Shaping a minibinder against a nucleotidyl transferase domain

A leucine at the start of a target helix offers a binder two things at once: a backbone for hydrogen bonding and a greasy side chain for packing. It belongs to a polymerase nucleotidyl transferase domain-containing protein from Actinomycetes, which we pair with an 88-residue minibinder. Every structure and binding effect here is computed rather than measured.

Here is the target: MGRRLRRHRRTVLELAAQRGARNVRVFGSVARGEDTADSDIDLLMDLDDNVGLVALAGLKRELAELLGVDVDVVPASTLKRAIRDQVLAEAISL

And here is the starting binder: MKKFKTLQEVLDFMKENPPSSFMDVIDGLSPKLRKLFYEELKRLYGESDSYYFDEEDDSLVVNVDDEEYGYMNFVYAFVDALMELLKR

Predicted complex (target, then binder):
């Protein structure tokens, strides 16, 4: 899965930017090198102030279509305090 | 507190409001909409501990795991349910 994500890096960043999302990072199994071809992709992003819930859901759908697997889009602002340090520590810039 | 009586009102609010506002959507659903969303979530995703319908209070209870990002996964499921309901 990491290779497929890297292959589409430019498009992923462009789709995110179109929806007001920046600083795209990967975490979870792909970041840890534990992914398989069918693993979902966990992306951490910073959102501009005006990004709505429908637009964010649309971005998730577009990324899943592009990458052929489920994509979890997680705004950094929604990270729970209990897991924030862990996610940020493992996150790798796309 | 925002109140929603129609699916279109829910859609319009979610277009203009950020992820932090999602529980305001849940809390603002009319009794009819609460049941409608519960039934659609169940149809799409099956039974789940993340949400249930409390028949005593006529409420859709959302119990998302603090682990990782369960909140956003439920947000996305809810938007999917909304879109399916709007098709009908």
């Amino acid at each position: 899965m990491g290779r497929r994500l890297r292959r589409h890096r430019r498009t992923v960043l462009e789709l995110a930017a179109q929806r007001g999302a920046r600083n795209v990072r990967v975490f979870g199994s792909v970041a840890r090198g534990e992914d398989t071809a069918d693993s979902d992709i966990d992306l951490l992003m910073d959102l501009d102030d005006n990004v709505g819930l429908v637009a964010l859901a649309g971005l998730k759908r577009e990324l899943a279509e592009l990458l052929g697997v489920d994509v979890d889009v997680v705004p950094a602002s929604t990270l729970k305090r209990a897991i924030r340090d862990q996610v940020l520590a493992e996150a790798i810039s796309l | 507190m925002k109140k929603f009586k129609t699916l279109q009102e829910v859609l319009d609010f979610m277009k203009e409001n950020p992820p932090s506002s999602f529980m305001d959507v849940i809390d603002g659903l009319s009794p009819k909409l609460r049941k409608l969303f519960y039934e659609e979530l169940k149809r799409l995703y099956g039974e789940s501990d993340s949400y249930y319908f409390d028949e005593e209070d006529d409420s859709l209870v959302v119990n998302v795991d603090d682990e990782e990002y369960g909140y956003m996964n439920f947000v996305y499921a809810f938007v999917d349910a909304l879109m399916e309901l709007l098709k009908r």

That leucine is the target's Leu53. Each trial makes one or more replacements in the parent sequence, meaning the best design so far, and only an improvement is carried forward.

Let's talk about K15W. It is predicted to leave binding about the same. In the binder's first helix, Lys15 rests against target Val54, and tryptophan does likewise. The larger ring finds no additional partner, and the lysine stays.

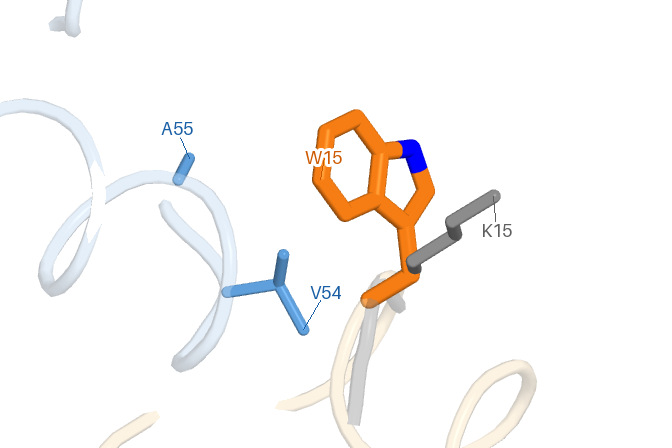
K15W beside target Val54 and Ala55, with the old side chain gray, the new one orange and target residues blue. Throughout, dashed lines are the polar contacts of just the one model drawn; some don't hold up in repeat predictions, and the text doesn't count them.

Consider the Y69F variant, which is predicted to associate with the target more readily than the parent sequence. In a binder loop, Tyr69 lies against target Phe27 and Val74. Phenylalanine keeps both and adds target Ile83. This nonpolar patch plausibly suits a ring with no hydroxyl to satisfy. We carry Y69F forward.

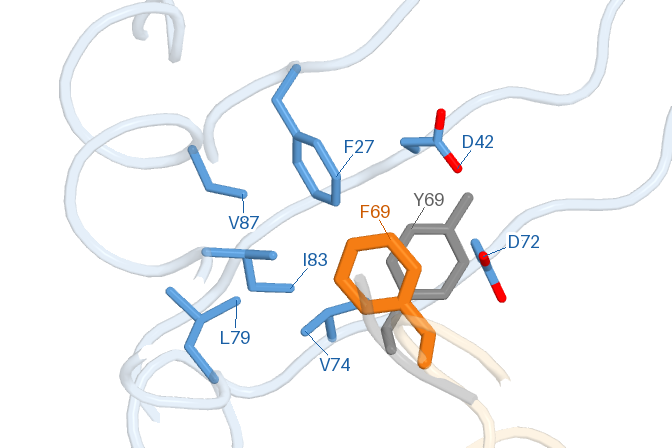
Y69F among target Phe27, Val74 and Ile83.

Next is Y76A. Predicted verdict: a large loss. From the binder's fourth helix, Tyr76 contacts target Leu56, Ala57 and Lys60 and hydrogen bonds to the backbone of target Val73. Alanine retains only Lys60, and neighboring contacts rearrange. A methyl group apparently cannot fill the space the ring leaves.

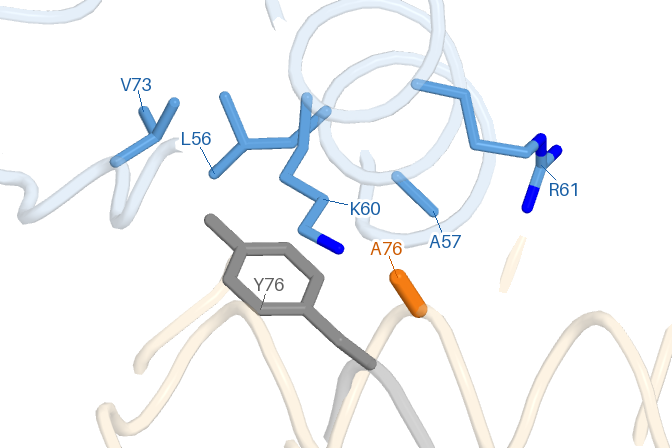
Y76A facing target Leu56, Ala57, Lys60 and Val73.

Let's talk about F22Y. It is predicted to hurt binding. Phe22, in the binder's second helix, leans on target Leu53, whereas tyrosine makes no consistent target contact. The hydroxyl may be unwelcome beside the leucine, and a new contact between binder Tyr71 and target Thr78 does not compensate.

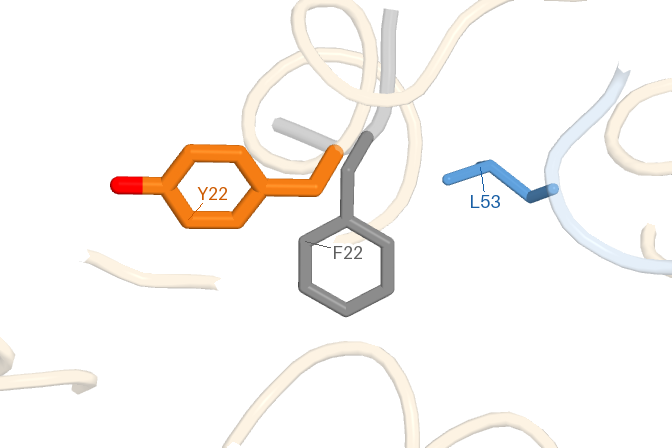
F22Y next to target Leu53.

Consider D65A+E67D+F69L+V79A, which is predicted to associate far less readily than the parent sequence. Beforehand, the backbones of binder Asp65 and Glu67 hydrogen bond to target Lys80, binder Phe69 covers its nonpolar patch, and binder Val79 meets target Ala57. The variant cannot be placed reliably on the target. Shrinking two hydrophobic side chains may matter, but we cannot separate the four replacements.

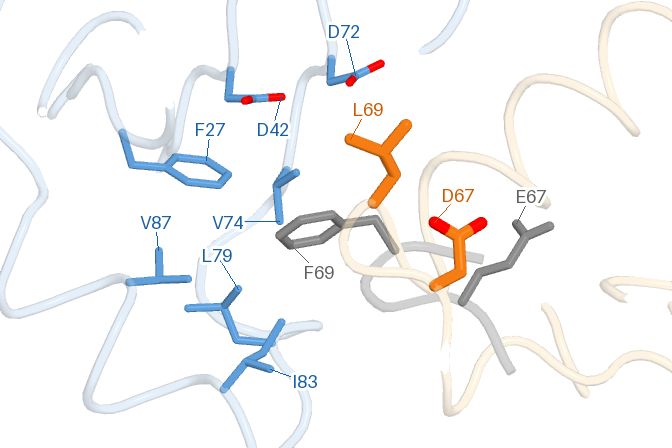
F69L and E67D near target Phe27, Val74 and Ile83.

Next is Y76D. Predicted verdict: a large loss. The binder gives up the ring that reaches target Leu56, Ala57 and Lys60, and no dependable bound arrangement emerges. Aspartate might look attractive near a lysine, but it is probably too short and too costly to bury.

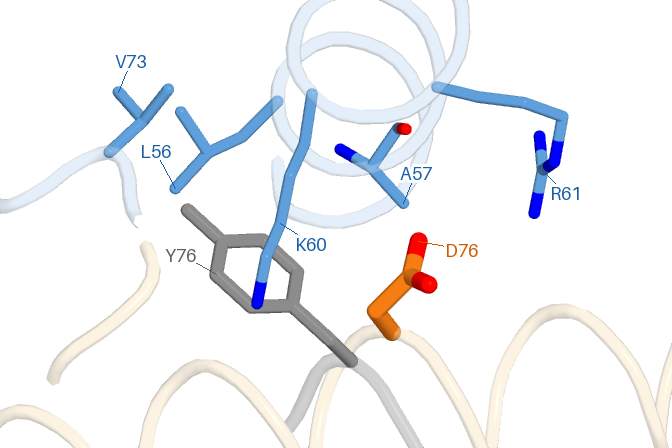
D in place of Y in Y76D, with target Leu56, Ala57, Lys60 and Val73.

Let's talk about P18G. It is predicted to help binding. Binder Pro18, in a loop, only grazes target Val51 and Leu53; glycine grazes these and Gly52. Elsewhere, binder Pro19 gains target Thr78 and the backbone of binder Val64 bonds to target Lys80, while binder Asp80 loses its salt bridge to target Arg61. A more flexible loop may let the binder settle differently. P18G joins the parent sequence.

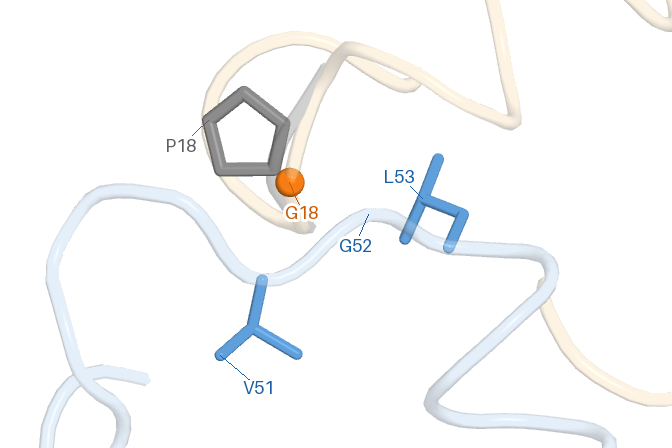
P18G alongside target Val51, Gly52 and Leu53.

Consider Y76F, which is expected to associate less readily than the parent sequence. The ring still contacts target Leu56, Ala57, Lys60 and Val73, but the hydrogen bond to the Val73 backbone disappears, as do three binder backbone bonds to target Lys80. Only a hydroxyl has been removed, suggesting that it helps hold the binder in register.

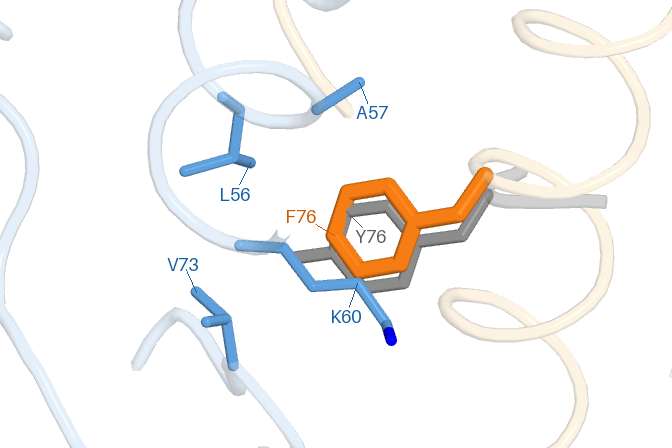
Y76F against target Leu56, Ala57, Lys60 and Val73.

Now D66K. Predicted verdict: neutral. In the parent sequence, loop residue Asp66 only brushes target Lys80. The new lysine has no lasting target contact, and binder Val64 loses its bond to Lys80. Charge at this position seems to matter little, and Asp66 stays.

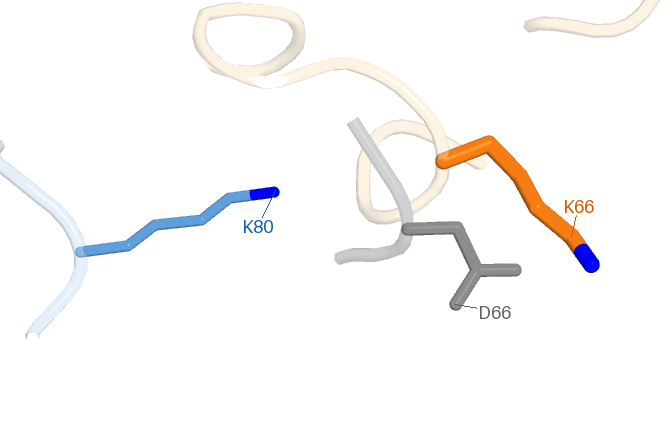
D66K near target Lys80.

Let's talk about L33D+E68Y+F69D+M72L. It is predicted to hurt binding badly. Binder Asp69 gives up the phenylalanine's nonpolar contacts and sits near target Asp42 and Asp72, where repulsion is likely. Binder Tyr68 adds target Phe27, and binder Leu72 trades target Thr78 for Val74. Binder position 33 has no stable target contact either way, though a charge could unsettle its helix. No single replacement can take the blame.

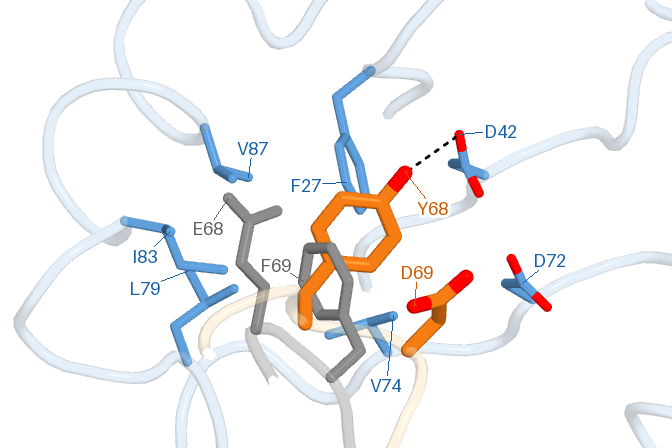
E68Y and F69D among target Phe27, Asp42, Asp72 and Ile83.

Consider K15A+N17S+F22S+F69Y, which is predicted to associate less readily than the parent sequence. Binder Ala15 scarcely reaches target Val54, while both serines preserve their predecessors' contacts with target Leu53. Binder Tyr69 exchanges target Val74 for Asp42. The loss fits the earlier preference for Phe69, though the smaller side chains may also contribute.

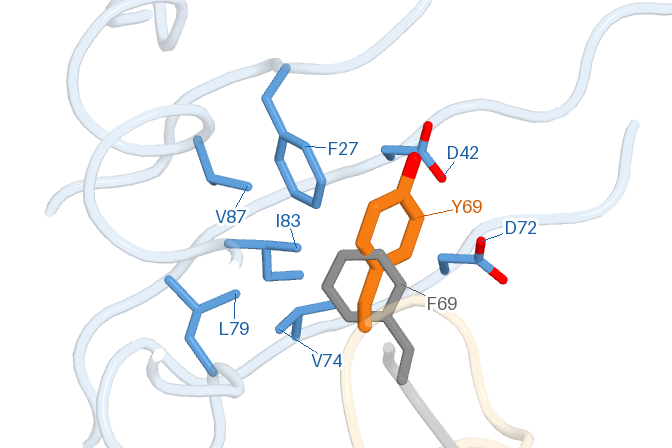
F69Y with target Phe27, Asp42, Val74 and Ile83.

Next is Y76T. Computed verdict: a large loss. Threonine touches target Ala57 and Lys60 but loses Leu56 and Val73, hydrogen bond included. Its hydroxyl presumably sits too close to the binder's helix to substitute for tyrosine's. Binder Asp80 regains its salt bridge to target Arg61 without rescuing the design.

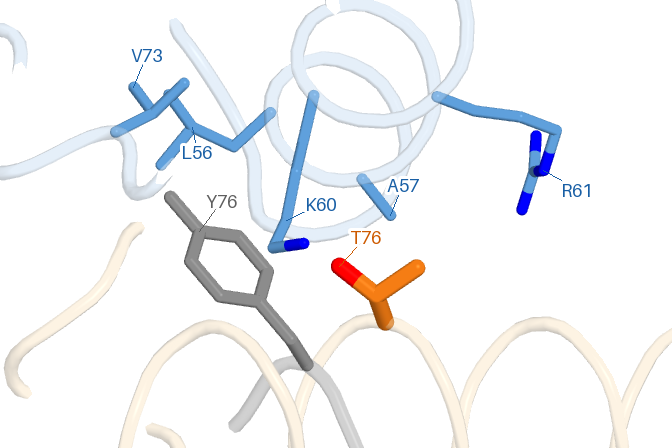
Y76T facing target Leu56, Ala57, Lys60 and Val73.

Let's talk about V75L. It is expected to hurt binding. In the binder's fourth helix, Val75 hardly reaches target Leu53. Leucine makes fuller contact, and binder Pro19 gains target Leu56. These added contacts do not explain the loss.

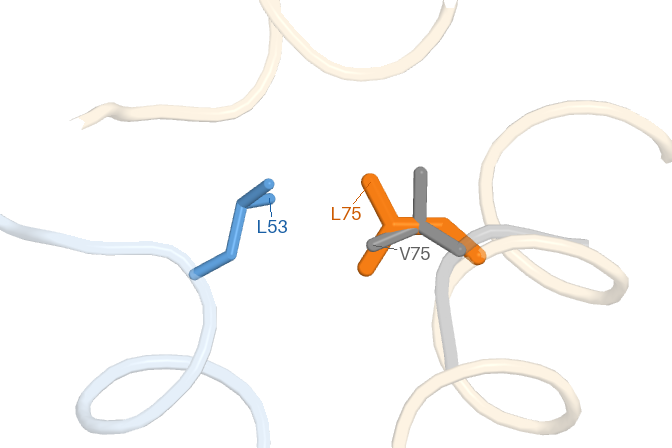
V75L beside target Leu53.

Consider M14Q, which is modelled as associating less readily than the parent sequence. In the binder's first helix, both residues make backbone hydrogen bonds with target Leu53 and Val54 and lie against Leu53. With those contacts preserved, the likely cost is a polar amide against a greasy side chain.

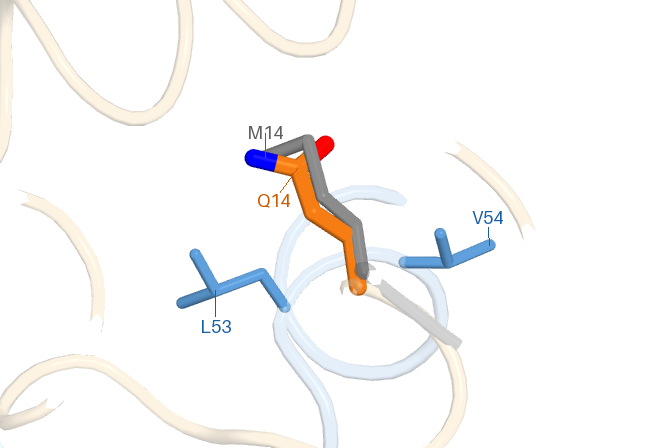
M14Q against target Leu53 and Val54.

Now G18Y+M72F+Y76E+D80N. Predicted verdict: a large loss. In the parent sequence, Met72 rests on target Pro75 and Thr78, Tyr76 fills its usual site, and Gly18 and Asp80 make only glancing contacts. The variant has no trustworthy placement. Losing Tyr76 could be enough, judging from earlier trials, but this combination does not isolate it.

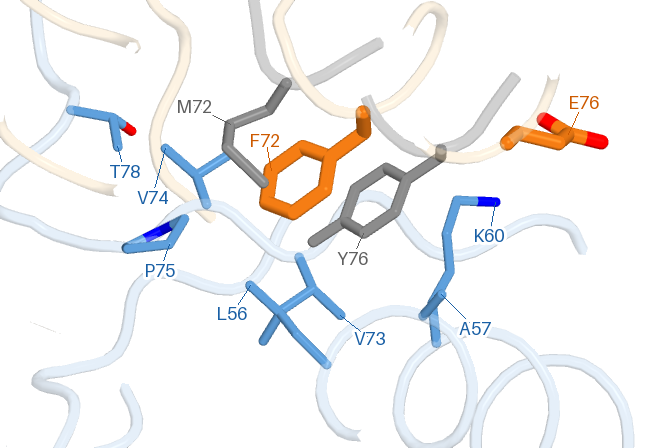
Y76E and M72F, overlaid on the earlier design's pose, near target Leu56, Lys60, Val73, Pro75 and Thr78.

Let's talk about P19V+F53Y+D58E+E68P. It is predicted to help binding. In the binder's second helix, Pro19 contacts target Leu47, Leu53 and Thr78; valine keeps only Thr78. Binder Pro68 meets target Ile83 as the glutamate did, and binder strand positions 53 and 58 make no regular target contact before or after. Proline may stiffen the loop beside binder Phe69, but the contacts do not explain the gain. All four replacements go forward together.

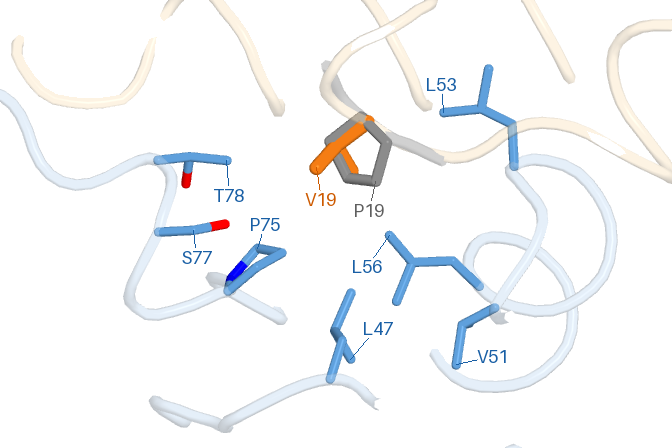
P19V among target Leu47, Leu53 and Thr78.

Consider V19K, which is predicted to associate less readily than the parent sequence. Lysine keeps target Thr78 and adds Pro75, a hydrogen bond to the Leu47 backbone and a salt bridge with Asp49. Binder Gly18 and Ser20 also bond to that aspartate. Perhaps these polar contacts fail to repay the cost of shedding water; the contacts alone would suggest a gain.

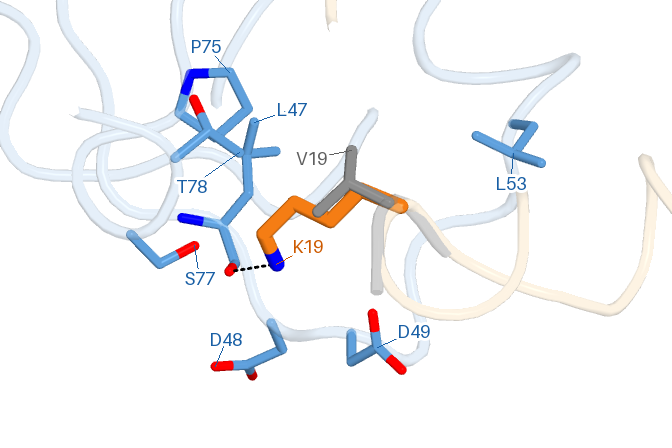
V19K with target Leu47, Asp49, Pro75 and Thr78.

Next is Y76Q. Predicted verdict: a large loss. Glutamine keeps target Ala57 and Lys60 but loses Leu56 and both the packing and the hydrogen bond at Val73. A flexible amide seems a poor substitute for a hydroxyl held out on a rigid ring.

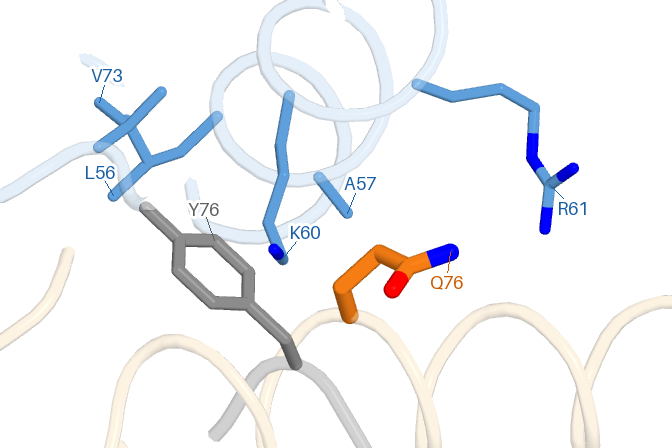
Y76Q facing target Leu56, Ala57, Lys60 and Val73.

Let's talk about P68Y. It is predicted to hurt binding. Binder Pro68 touches target Ile83, and tyrosine spreads onto Phe27 and Val87 as well. However, binder Phe69 loses target Ile83, and binder Tyr76 loses its packing against target Val73. The new ring may gain its contacts at the expense of better ones.

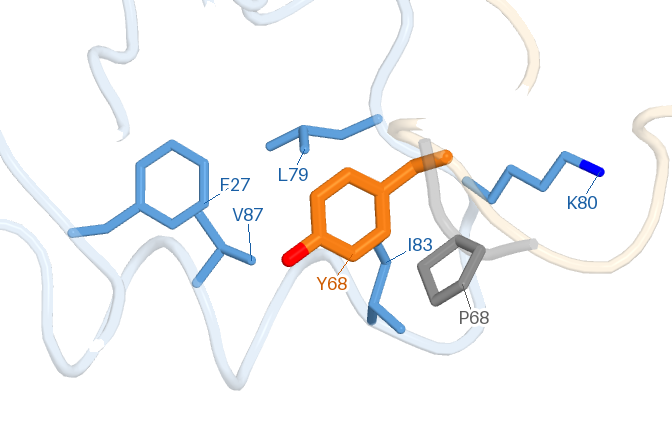
P68Y beside target Phe27, Ile83 and Val87.

The best design overall therefore carries P18G+P19V+F53Y+D58E+E68P+Y69F. It is predicted to bind far better than the start, and its interface is modelled with confidence.

Here is its sequence: MKKFKTLQEVLDFMKENGVSSFMDVIDGLSPKLRKLFYEELKRLYGESDSYYYDEEDESLVVNVDDEPFGYMNFVYAFVDALMELLKR

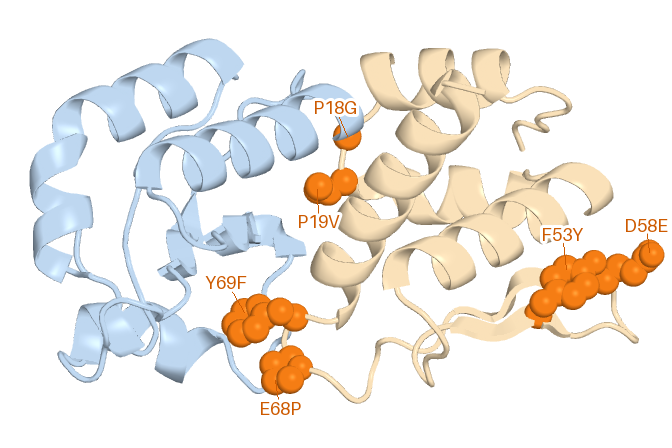
The whole final complex, with the target pale blue, the binder pale orange and side chains that differ from the start as orange spheres.

So what does this target want? The predictions favor two aromatic anchors on the binder. Position 76 calls for tyrosine, with its ring against target Leu56, Ala57 and Lys60 and its hydroxyl bonded to the Val73 backbone. Phenylalanine falls short there, and the small, polar or acidic alternatives fall much further. Position 69 favors phenylalanine over tyrosine against target Phe27, Val74 and Ile83.

Around target Leu53 and Val54, the predictions favor the binder's nonpolar Met14 and Phe22, a compact Val75 and a flexible Gly18, with backbone hydrogen bonds from positions 14 and 17. Binder Val19 and Pro68 fare better than lysine and tyrosine, respectively. The binder's Met72, Val79 and Met83 add nonpolar packing and its Asp80 pairs with target Arg61, though none is tested alone, while positions 15 and 66 tolerate the single replacements tried.

The predictions argue against extra polarity beside target Leu53, probably against negative charge near target Asp42 and Asp72, and against enlarging a side chain merely because it touches more of the target.